Fitting a helical minibinder to an S1-like domain

The surface this binder covers is a patch of beta strands and neighboring loops, together with both ends of the target chain. The target is the S1-like domain of translation initiation factor 1A 2 from Methanosarcina mazei. Every structure and binding outcome here is a computed prediction, and nothing has been measured.

Target sequence: TRVRTPRKENHEVLATVGSLLGSKRVNLQCMDGVVRMGRIPGSKNKKMWIREGDIVIATPWEIQDSKADVIWKYT

Starting binder, 92 residues: NKEEKLVKEILKELLKIYFKLDSKSAKNRASDVIMKVLKKLDDGYSFDDIIKAIKEERNKYKGDSPEDKEFYDRIDEVIDYLEKKIKEFNNQ

Predicted structure:
Amino acid sequence: TRVRTPRKENHEVLATVGSLLGSKRVNLQCMDGVVRMGRIPGSKNKKMWIREGDIVIATPWEIQDSKADVIWKYT
Amino acid sequence: NKEEKLVKEILKELLKIYFKLDSKSAKNRASDVIMKVLKKLDDGYSFDDIIKAIKEERNKYKGDSPEDKEFYDRIDEVIDYLEKKIKEFNNQ
């Protein structure tokens, strides 16, 4: 598969990165209309370099919908 | 990697439309187009097929809804831009 897409069954949303908040946090303008604080993963096997204007896929937190995990970045 | 760059450009332009729209109906139209484009990219369709799909969505407009007019006016500008980029990609 050539292009990663947001999977509705996994509650994934497409978003653009807004301001960078430091400490691996970013503002996300999500395509579902919600602005969220996105958490950038600190995986030891993968670095994700996020810049303002980047397009990402995020997974909102179940209990705290104002936050999400960034799980993919379009390069 | 020219392919990845063009994918990002297509998504960027469509997302610009989505975020500029004011009405729920227009945003839903833009969202549907974005999801259709993503699925076709995932399925390995060519960029020529992608622009054709965007034009097919554009051609559904009948001129009878102000909310939809907002979407269709903005998508016309993007179609012209993306056609140019896809032609450049194909001629590399």

Two binder helices face the target. The first runs from the target's Arg2 and Val3, past Tyr74, Leu14, Ile55 and Met31, to Thr16 and Gln29. The second covers Met31, Pro6, Thr5 and Val3. Each design makes two edits to the working design, the best binder so far. Edited residues always belong to the binder, and the residues they touch belong to the target.

The first design changes Glu4 to Leu and Leu15 to Tyr. Glu4 grazes Thr75, while Leu15 rests against Leu14, Met31 and Ile55. Predicted binding deteriorates after these edits. No reliable pose emerges, though a polar hydroxyl may be unwelcome on that greasy patch.

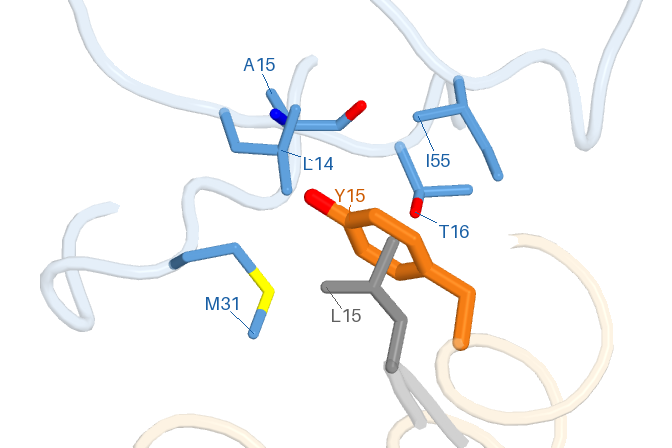
Leu15 to Tyr, with the old side chain gray, the new one orange, and target residues including Leu14, Met31 and Ile55 blue. Only one of the repeated predictions is pictured each time, with dashes for its possible hydrogen bonds; the text follows the consensus of the predictions, so the two can differ.

Again from the start, Leu11 goes to Ile and Leu15 to Phe. Leu11 lies against Tyr74, one helical turn from Leu15 on its hydrophobic patch. Relative to the working design, the pair seems to leave predicted complex formation about the same. The pose is too uncertain to read, but keeping both residues nonpolar may make the swaps tolerable. Neither is kept.

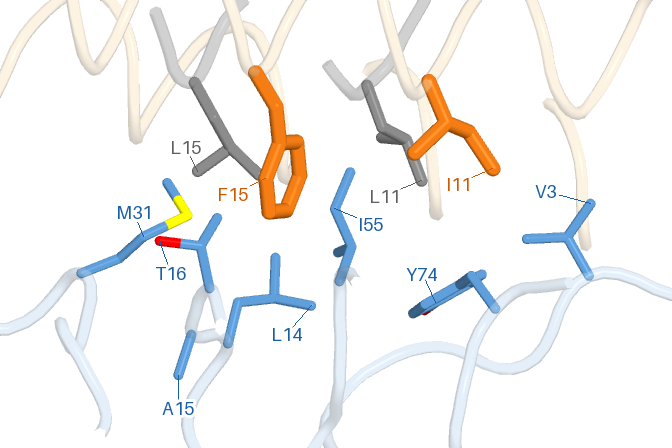
Leu15 to Phe and Leu11 to Ile, with the target's Leu14, Met31, Ile55 and Tyr74.

Next come Glu4 to Asp and Tyr18 to Leu. Glu4 sits at the fringe by Thr75, and Tyr18 both leans on Met31 and hydrogen bonds to its backbone. This variant is predicted to bind far more strongly and becomes the working design. Leu18 keeps the Met31 packing without the bond, and Asp4 brushes Val3. The binder's Val7 and Lys8 gain Tyr74 and Leu11 gains Leu14, while Leu41 and Asp42 lose their packing on Val3 and Thr5. The smaller leucine may let the first helix settle better, though either edit could contribute.

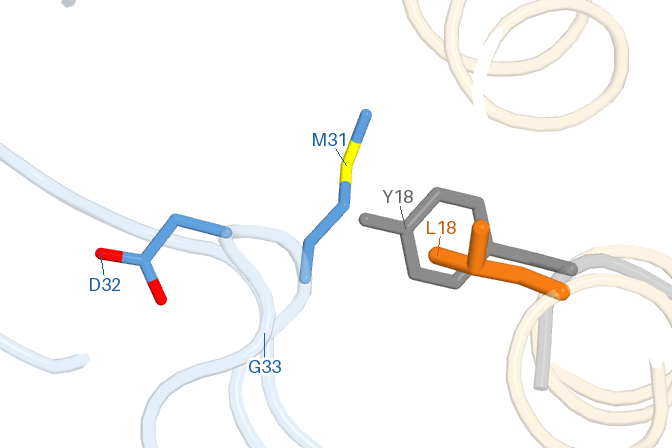
Tyr18 to Leu, with the target's Met31, Asp32 and Gly33.

On this background, Leu15 changes to Ser and Leu41 to Ile. Leu15 still covers Leu14, Met31 and Ile55, while Leu41, on the second helix, just reaches Thr5. Modelled binding deteriorates sharply. There is no dependable pose, but serine is probably too small and polar to cover three hydrophobic side chains.

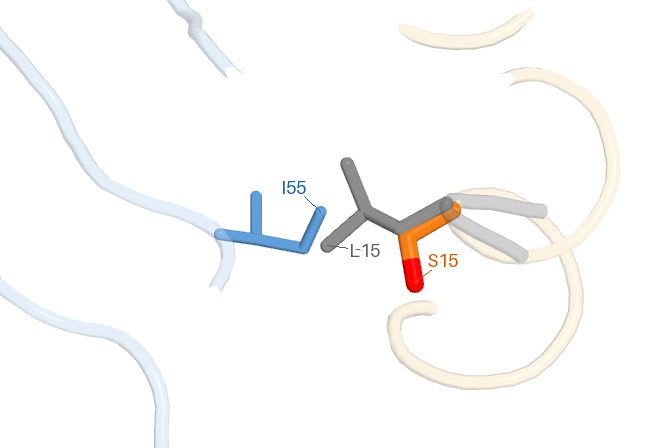
Leu15 to Ser near the target's Ile55, with the old binder overlaid on the new pose.

Another design takes Leu18 back to Tyr and Phe19 to Gly. Leu18 touches Met31, and Phe19 lies across Gln29, Cys30 and Met31. The edits seem to strongly disfavor predicted complex formation, and the binder cannot be placed with confidence. Glycine removes the ring and tends to loosen helices, which may compound any cost of restoring tyrosine.

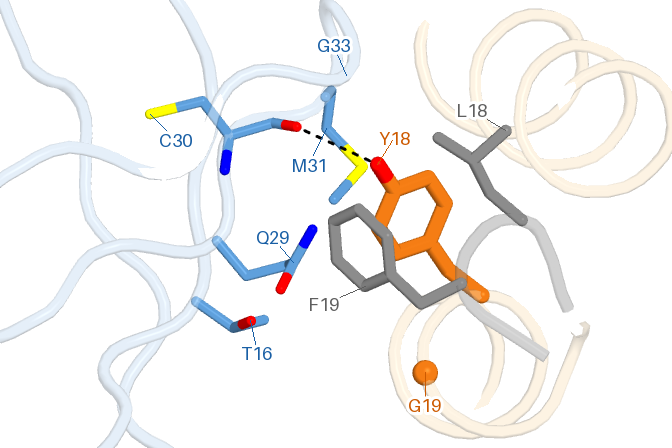
Leu18 to Tyr and Phe19 to Gly, with the target's Gln29, Cys30 and Met31.

Leu18 to Tyr now pairs with Glu3 to Asp. Leu18 sits on Met31, and Glu3 hardly reaches Thr1. The variant is expected to bind far less strongly than the working design. Asp3 meets Thr1 and Tyr18 meets Met31, but the binder's Val7 and Lys8 leave Tyr74, and Leu11 leaves Leu14. Those same contacts arrived with Leu18, which suggests that this position influences how the whole helix sits.

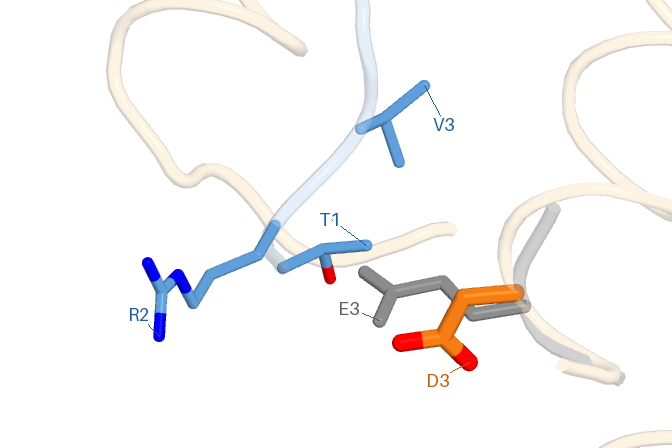
Glu3 to Asp near the target's Thr1, Arg2 and Val3, with the old binder overlaid on the new pose.

The next edits are Phe19 to Trp and Asp42 to Ser. Phe19 covers Gln29 through Met31, while Asp42 hydrogen bonds with Arg2 and Thr5 and forms a salt bridge to Arg2. Computed binding improves greatly, and both edits join the working design. Trp19 spreads over Gln29, Gly33, Val34 and Val35 and hydrogen bonds to the Cys30 backbone. Ser42 only skims the target, but the binder's Leu41 regains Val3. The indole, with its broad face and NH donor, plausibly outweighs the lost salt bridge, although the edits are not tested separately.

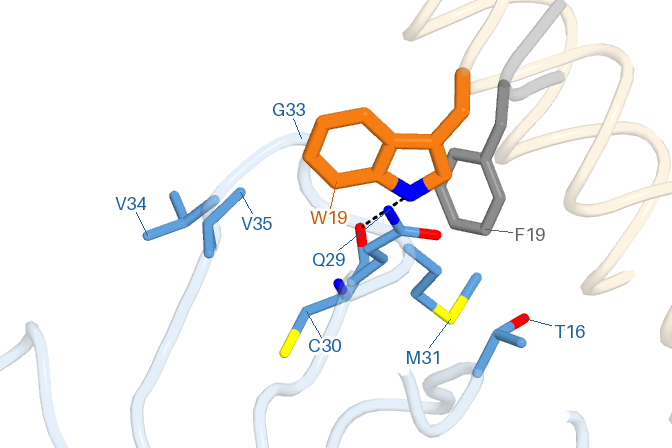
Phe19 to Trp, with the target's Gln29, Cys30, Gly33, Val34 and Val35.

From there, Leu18 goes to Ala and Trp19 to Phe, altering the residues over Met31 and the stretch from Gln29 to Val35. Relative to the working design, this appears to disfavor the modelled complex. Ala18 scarcely reaches Met31, and Phe19 touches Gln29, Cys30 and Gly33 but misses both valines and the hydrogen bond. Both side chains probably cover too little surface.

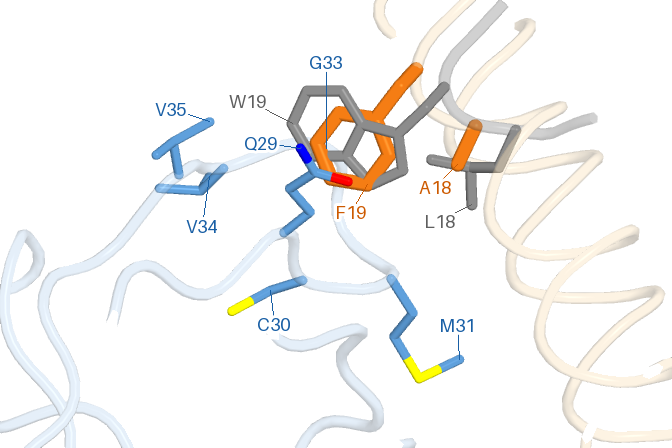
Trp19 to Phe and Leu18 to Ala, with the target's Gln29, Met31, Gly33 and Val35.

Lys12 to Ser comes with Trp19 to Ser. Lys12 lies on Ile55, and Trp19 spans its site around Gly33. Predicted binding is far weaker than for the working design. Ser12 still meets Ile55, but Ser19 finds no lasting partner. Losing the indole is the likely cost, and a new salt bridge from the binder's Lys8 to Asp54 does not make up the difference.

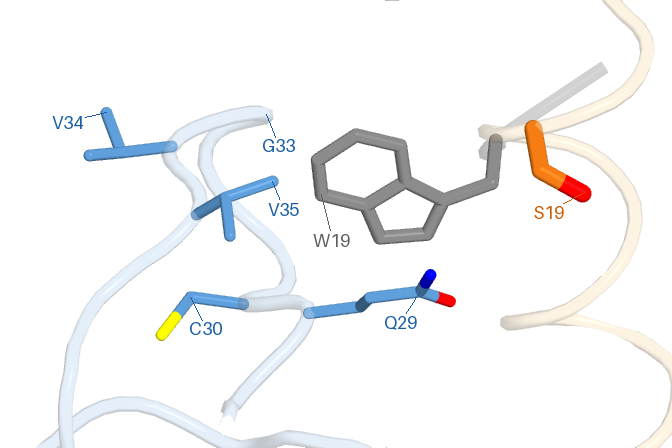
Trp19 to Ser, with the target's Gln29, Cys30 and Gly33 through Val35.

Further up the first helix, Val7 changes to Trp and Lys12 to Met. The old residues touch Val3 and Ile55, respectively. Predicted binding deteriorates severely. Both replacements keep those partners, with Trp7 adding Tyr74 and Met12 adding Thr16. However, the binder's Lys8 and Leu11 lose Tyr74, and Leu15 loses Met31. The added bulk may win local contacts by displacing its neighbors.

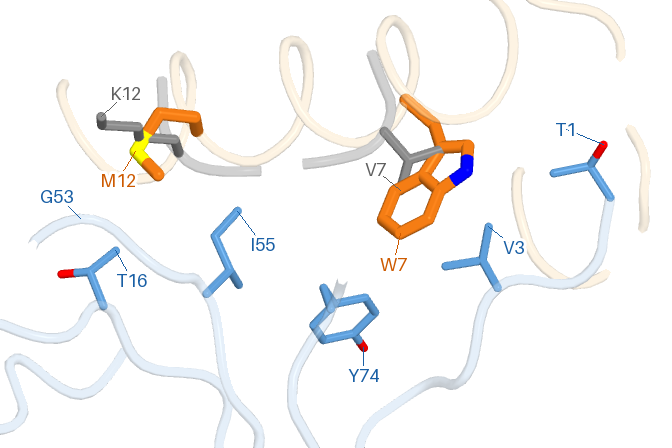
Lys12 to Met and Val7 to Trp, with the target's Val3, Thr16, Ile55 and Tyr74.

The following design changes Trp19 to His and Leu41 to His. Trp19 reaches from Gln29 to Val35, and Leu41 rests on Val3. The pair seems to disfavor complex formation in the prediction. His19 hydrogen bonds to the Gln29 and Cys30 backbones but misses Val34 and Val35. His41 keeps Val3, while the binder's Lys8 and Leu11 lose Tyr74. Hydrogen bonding alone may not replace tryptophan's larger face.

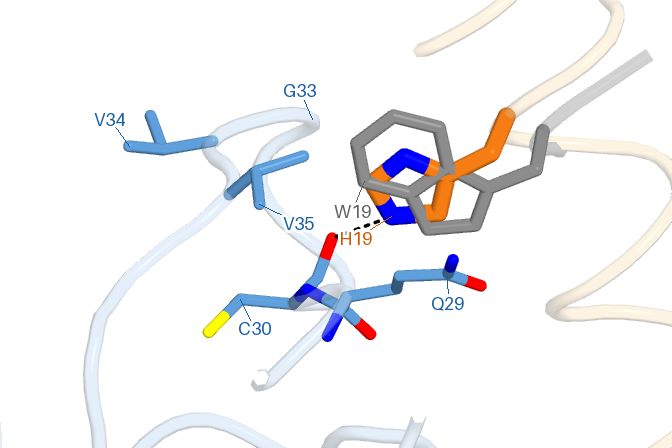
Trp19 to His, with the target's Gln29, Cys30, Val34 and Val35.

Ser31 to Asn and Gly44 to Tyr alter the binder's second helix and the loop after it. Ser31 brushes the target's Met31, and Gly44 brushes Thr1. The variant is computed to bind far less strongly than the working design. With no trustworthy pose, contacts cannot explain this, though the loop may need glycine's flexibility.

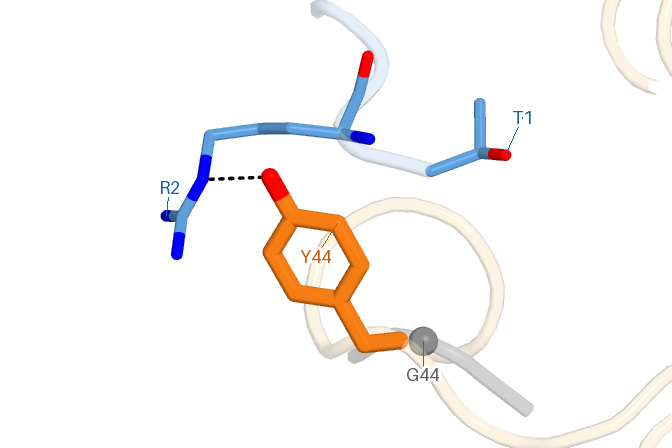
Gly44 to Tyr, with the target's Thr1 and Arg2.

Next, Asp4 goes to His and Lys8 to Trp. Asp4 grazes Thr75, while Lys8 lies along Ile55 and Tyr74. Modelled binding deteriorates greatly. His4 just reaches Arg2, and Trp8 keeps only Ile55. Among other shifts, the binder's Leu15 loses Ile55 and Leu41 loses Val3. A slender, flexible lysine may fit here better than a rigid ring.

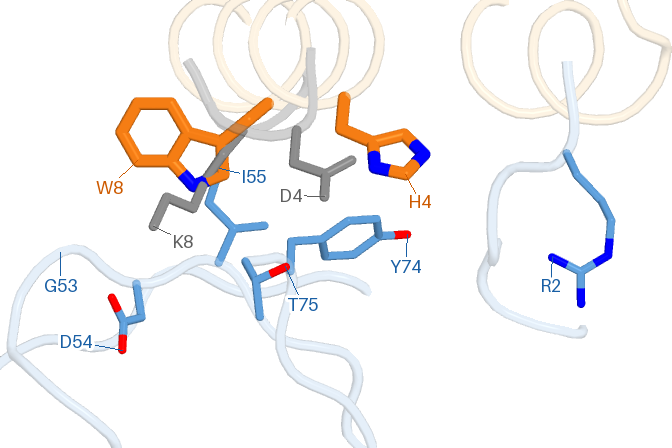
Lys8 to Trp and Asp4 to His, with the target's Arg2, Ile55, Tyr74 and Thr75.

Leu11 to Ser is paired with Trp19 to Arg. Leu11 bridges Leu14 and Tyr74, and Trp19 covers Gln29 and Gly33 through Val35. Relative to the working design, the edits seem to disfavor predicted complex formation. Ser11 makes only glancing contacts, and Arg19 hydrogen bonds to Thr16 and Gln29 but leaves the valines. Lost hydrophobic coverage at both sites is a reasonable explanation.

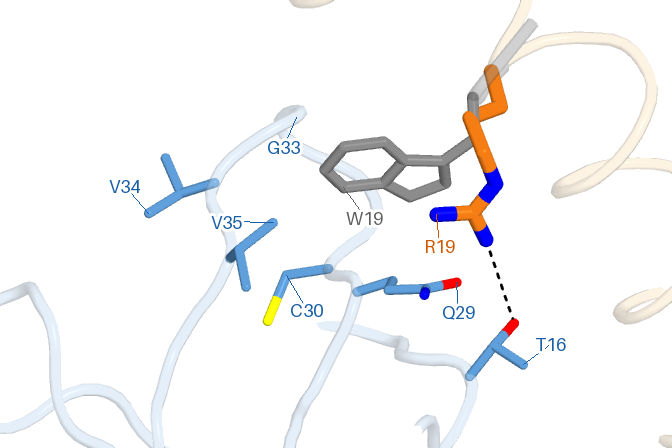
Trp19 to Arg, with the target's Thr16, Gln29, Val34 and Val35.

Another design changes Lys5 to His and Leu18 to Ser. Lys5 has no consistent target partner, and Leu18 presses on Met31. The variant is predicted to bind less strongly than the working design. His5 also stays out of the interface, while the binder's Ser18 and Ser31 both hydrogen bond to the Met31 backbone. This suggests that nonpolar packing there is worth more than extra polar bonds.

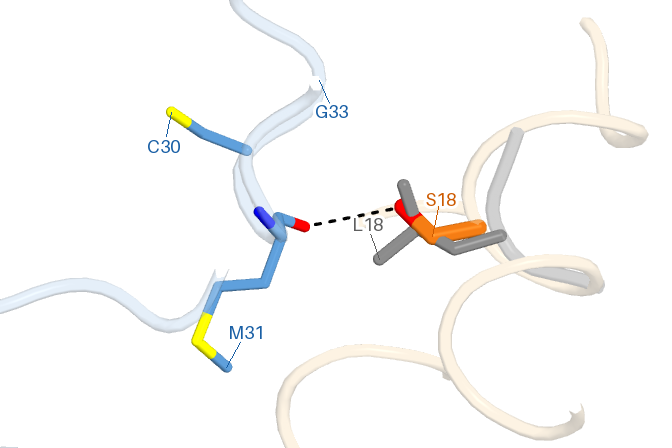
Leu18 to Ser, with the target's Cys30, Met31 and Gly33.

Near the target's N-terminus, Glu3 goes to Phe and Ser42 to Gln. Glu3 rests on Thr1, and Ser42 skims Thr1, Val3 and Thr5. Predicted binding improves slightly, and both edits enter the working design. Phe3 settles on Val3 and Gln42 on Thr5. A nonpolar ring beside valine and a longer reach toward threonine could each help a little.

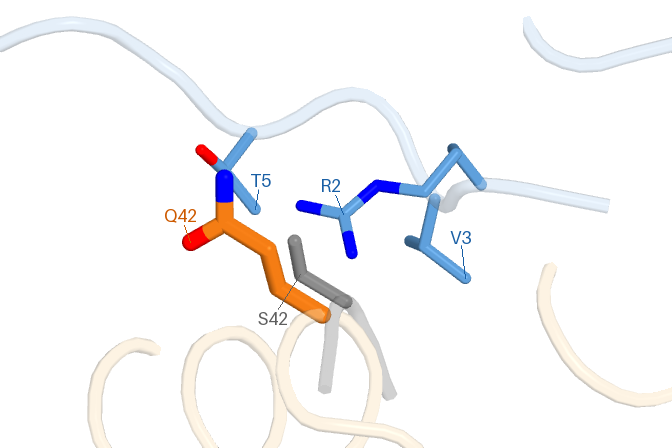
Ser42 to Gln, with the target's Arg2, Val3 and Thr5.

On the second helix, Met35 changes to Ile and Leu38 to Met. Met35 touches the target's Met31, and Leu38 covers Thr5 and Pro6. The edits appear to disfavor the computed complex. Both positions keep their partners and Met38 adds Met31, although the binder's Gln42 loses Thr5. The contacts do not clearly explain the decline.

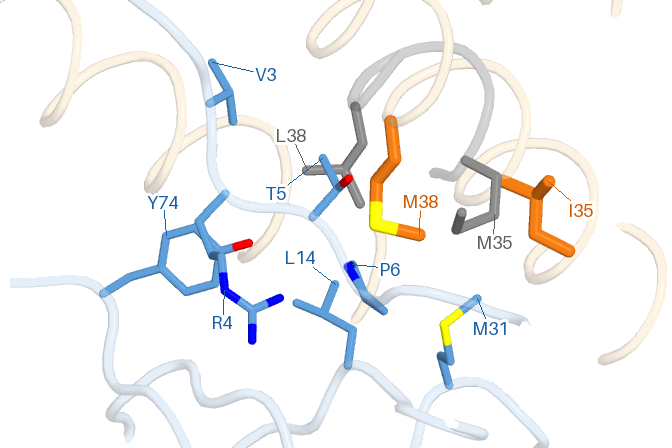
Leu38 to Met and Met35 to Ile, with the target's Thr5, Pro6 and Met31.

Leu18 to Trp comes with Trp19 to Glu. Leu18 sits on Met31, while Trp19 covers its usual site and now bonds to both the Gln29 and Cys30 backbones. The variant is expected to bind far less strongly than the working design. Trp18 lies over Gln29 through Met31 and Glu19 hydrogen bonds to Thr16, but neither reaches Val34 or Val35. The binder's Val7, Lys8 and Leu11 also lose contacts. Tryptophan apparently cannot do the same job from the adjacent position.

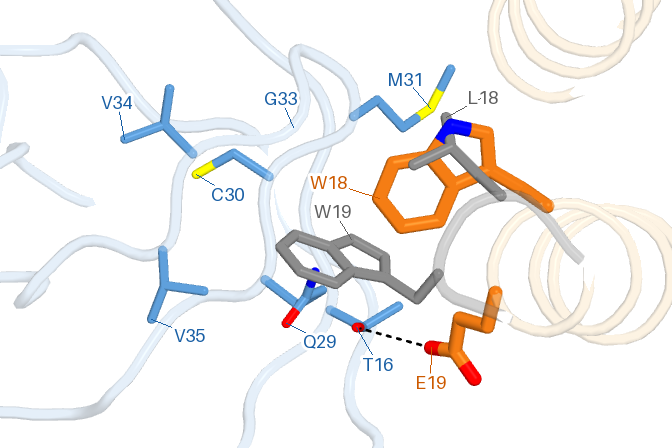
Trp19 to Glu and Leu18 to Trp, with the target's Thr16, Gln29, Met31 and Val35.

Leu15 then goes to Ala and Gln42 to Asp. Leu15 occupies the Leu14, Met31 and Ile55 patch, and Gln42 touches Thr5. Modelled binding deteriorates sharply. Asp42 hydrogen bonds to the Arg2 and Val3 backbones, but Ala15 hardly reaches the target, and the binder's Lys8, Leu11 and Leu18 each lose a contact. A methyl group probably leaves the center of the interface underfilled.

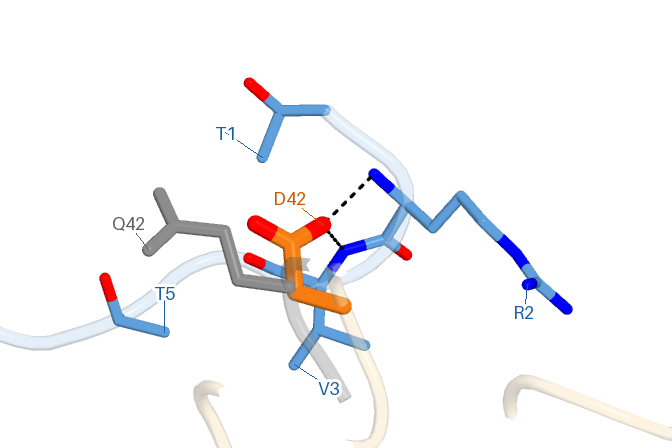
Gln42 to Asp, with the target's Arg2, Val3 and Thr5.

The best design overall carries Glu3 to Phe, Glu4 to Asp, Tyr18 to Leu, Phe19 to Trp and Asp42 to Gln. It is predicted to bind far better than the starting binder, with a confidently modelled interface.

Final sequence: NKFDKLVKEILKELLKILWKLDSKSAKNRASDVIMKVLKKLQDGYSFDDIIKAIKEERNKYKGDSPEDKEFYDRIDEVIDYLEKKIKEFNNQ

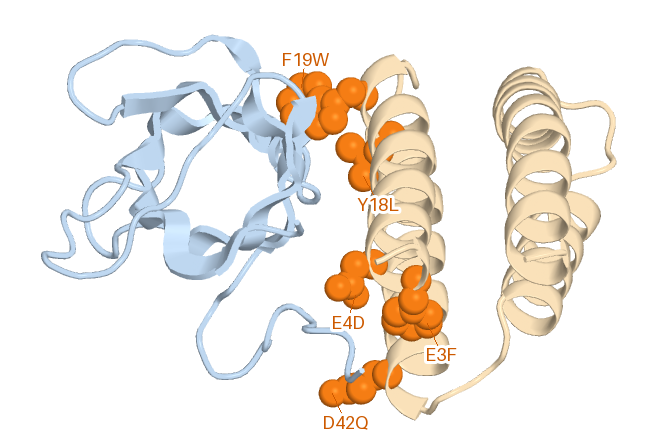
The whole final complex, with the target pale blue, the binder pale orange, and side chains that differ from the start as orange spheres.

For this target, the predictions favor a ridge of medium-sized hydrophobic side chains on the binder's first helix. Leu11, Leu15 and Leu18 together cover the target's Leu14, Met31, Ile55 and Tyr74, flanked by the flexible chains of Lys8 and Lys12. At binder position 19 they favor tryptophan, the only residue tried that both bonds to the Cys30 backbone and reaches Val34 and Val35. The binder's Ile34, Met35 and Leu38 add nonpolar cover over Met31, Thr5 and Pro6. Toward the edge, its Phe3, Val7 and Leu41 gather around Val3, and Gln42 rests on Thr5.

Because the edits come in pairs, lessons about single positions remain inferences. Still, the predictions argue against small or polar residues along the leucine ridge, aromatic rings at 18, tryptophan at 7 or 8, and replacing Trp19. Added hydrogen bonds and salt bridges repeatedly fail to rescue designs that lose packing, so the modelled preference is for well-fitted hydrophobic coverage first, with polar bonds where they leave it intact.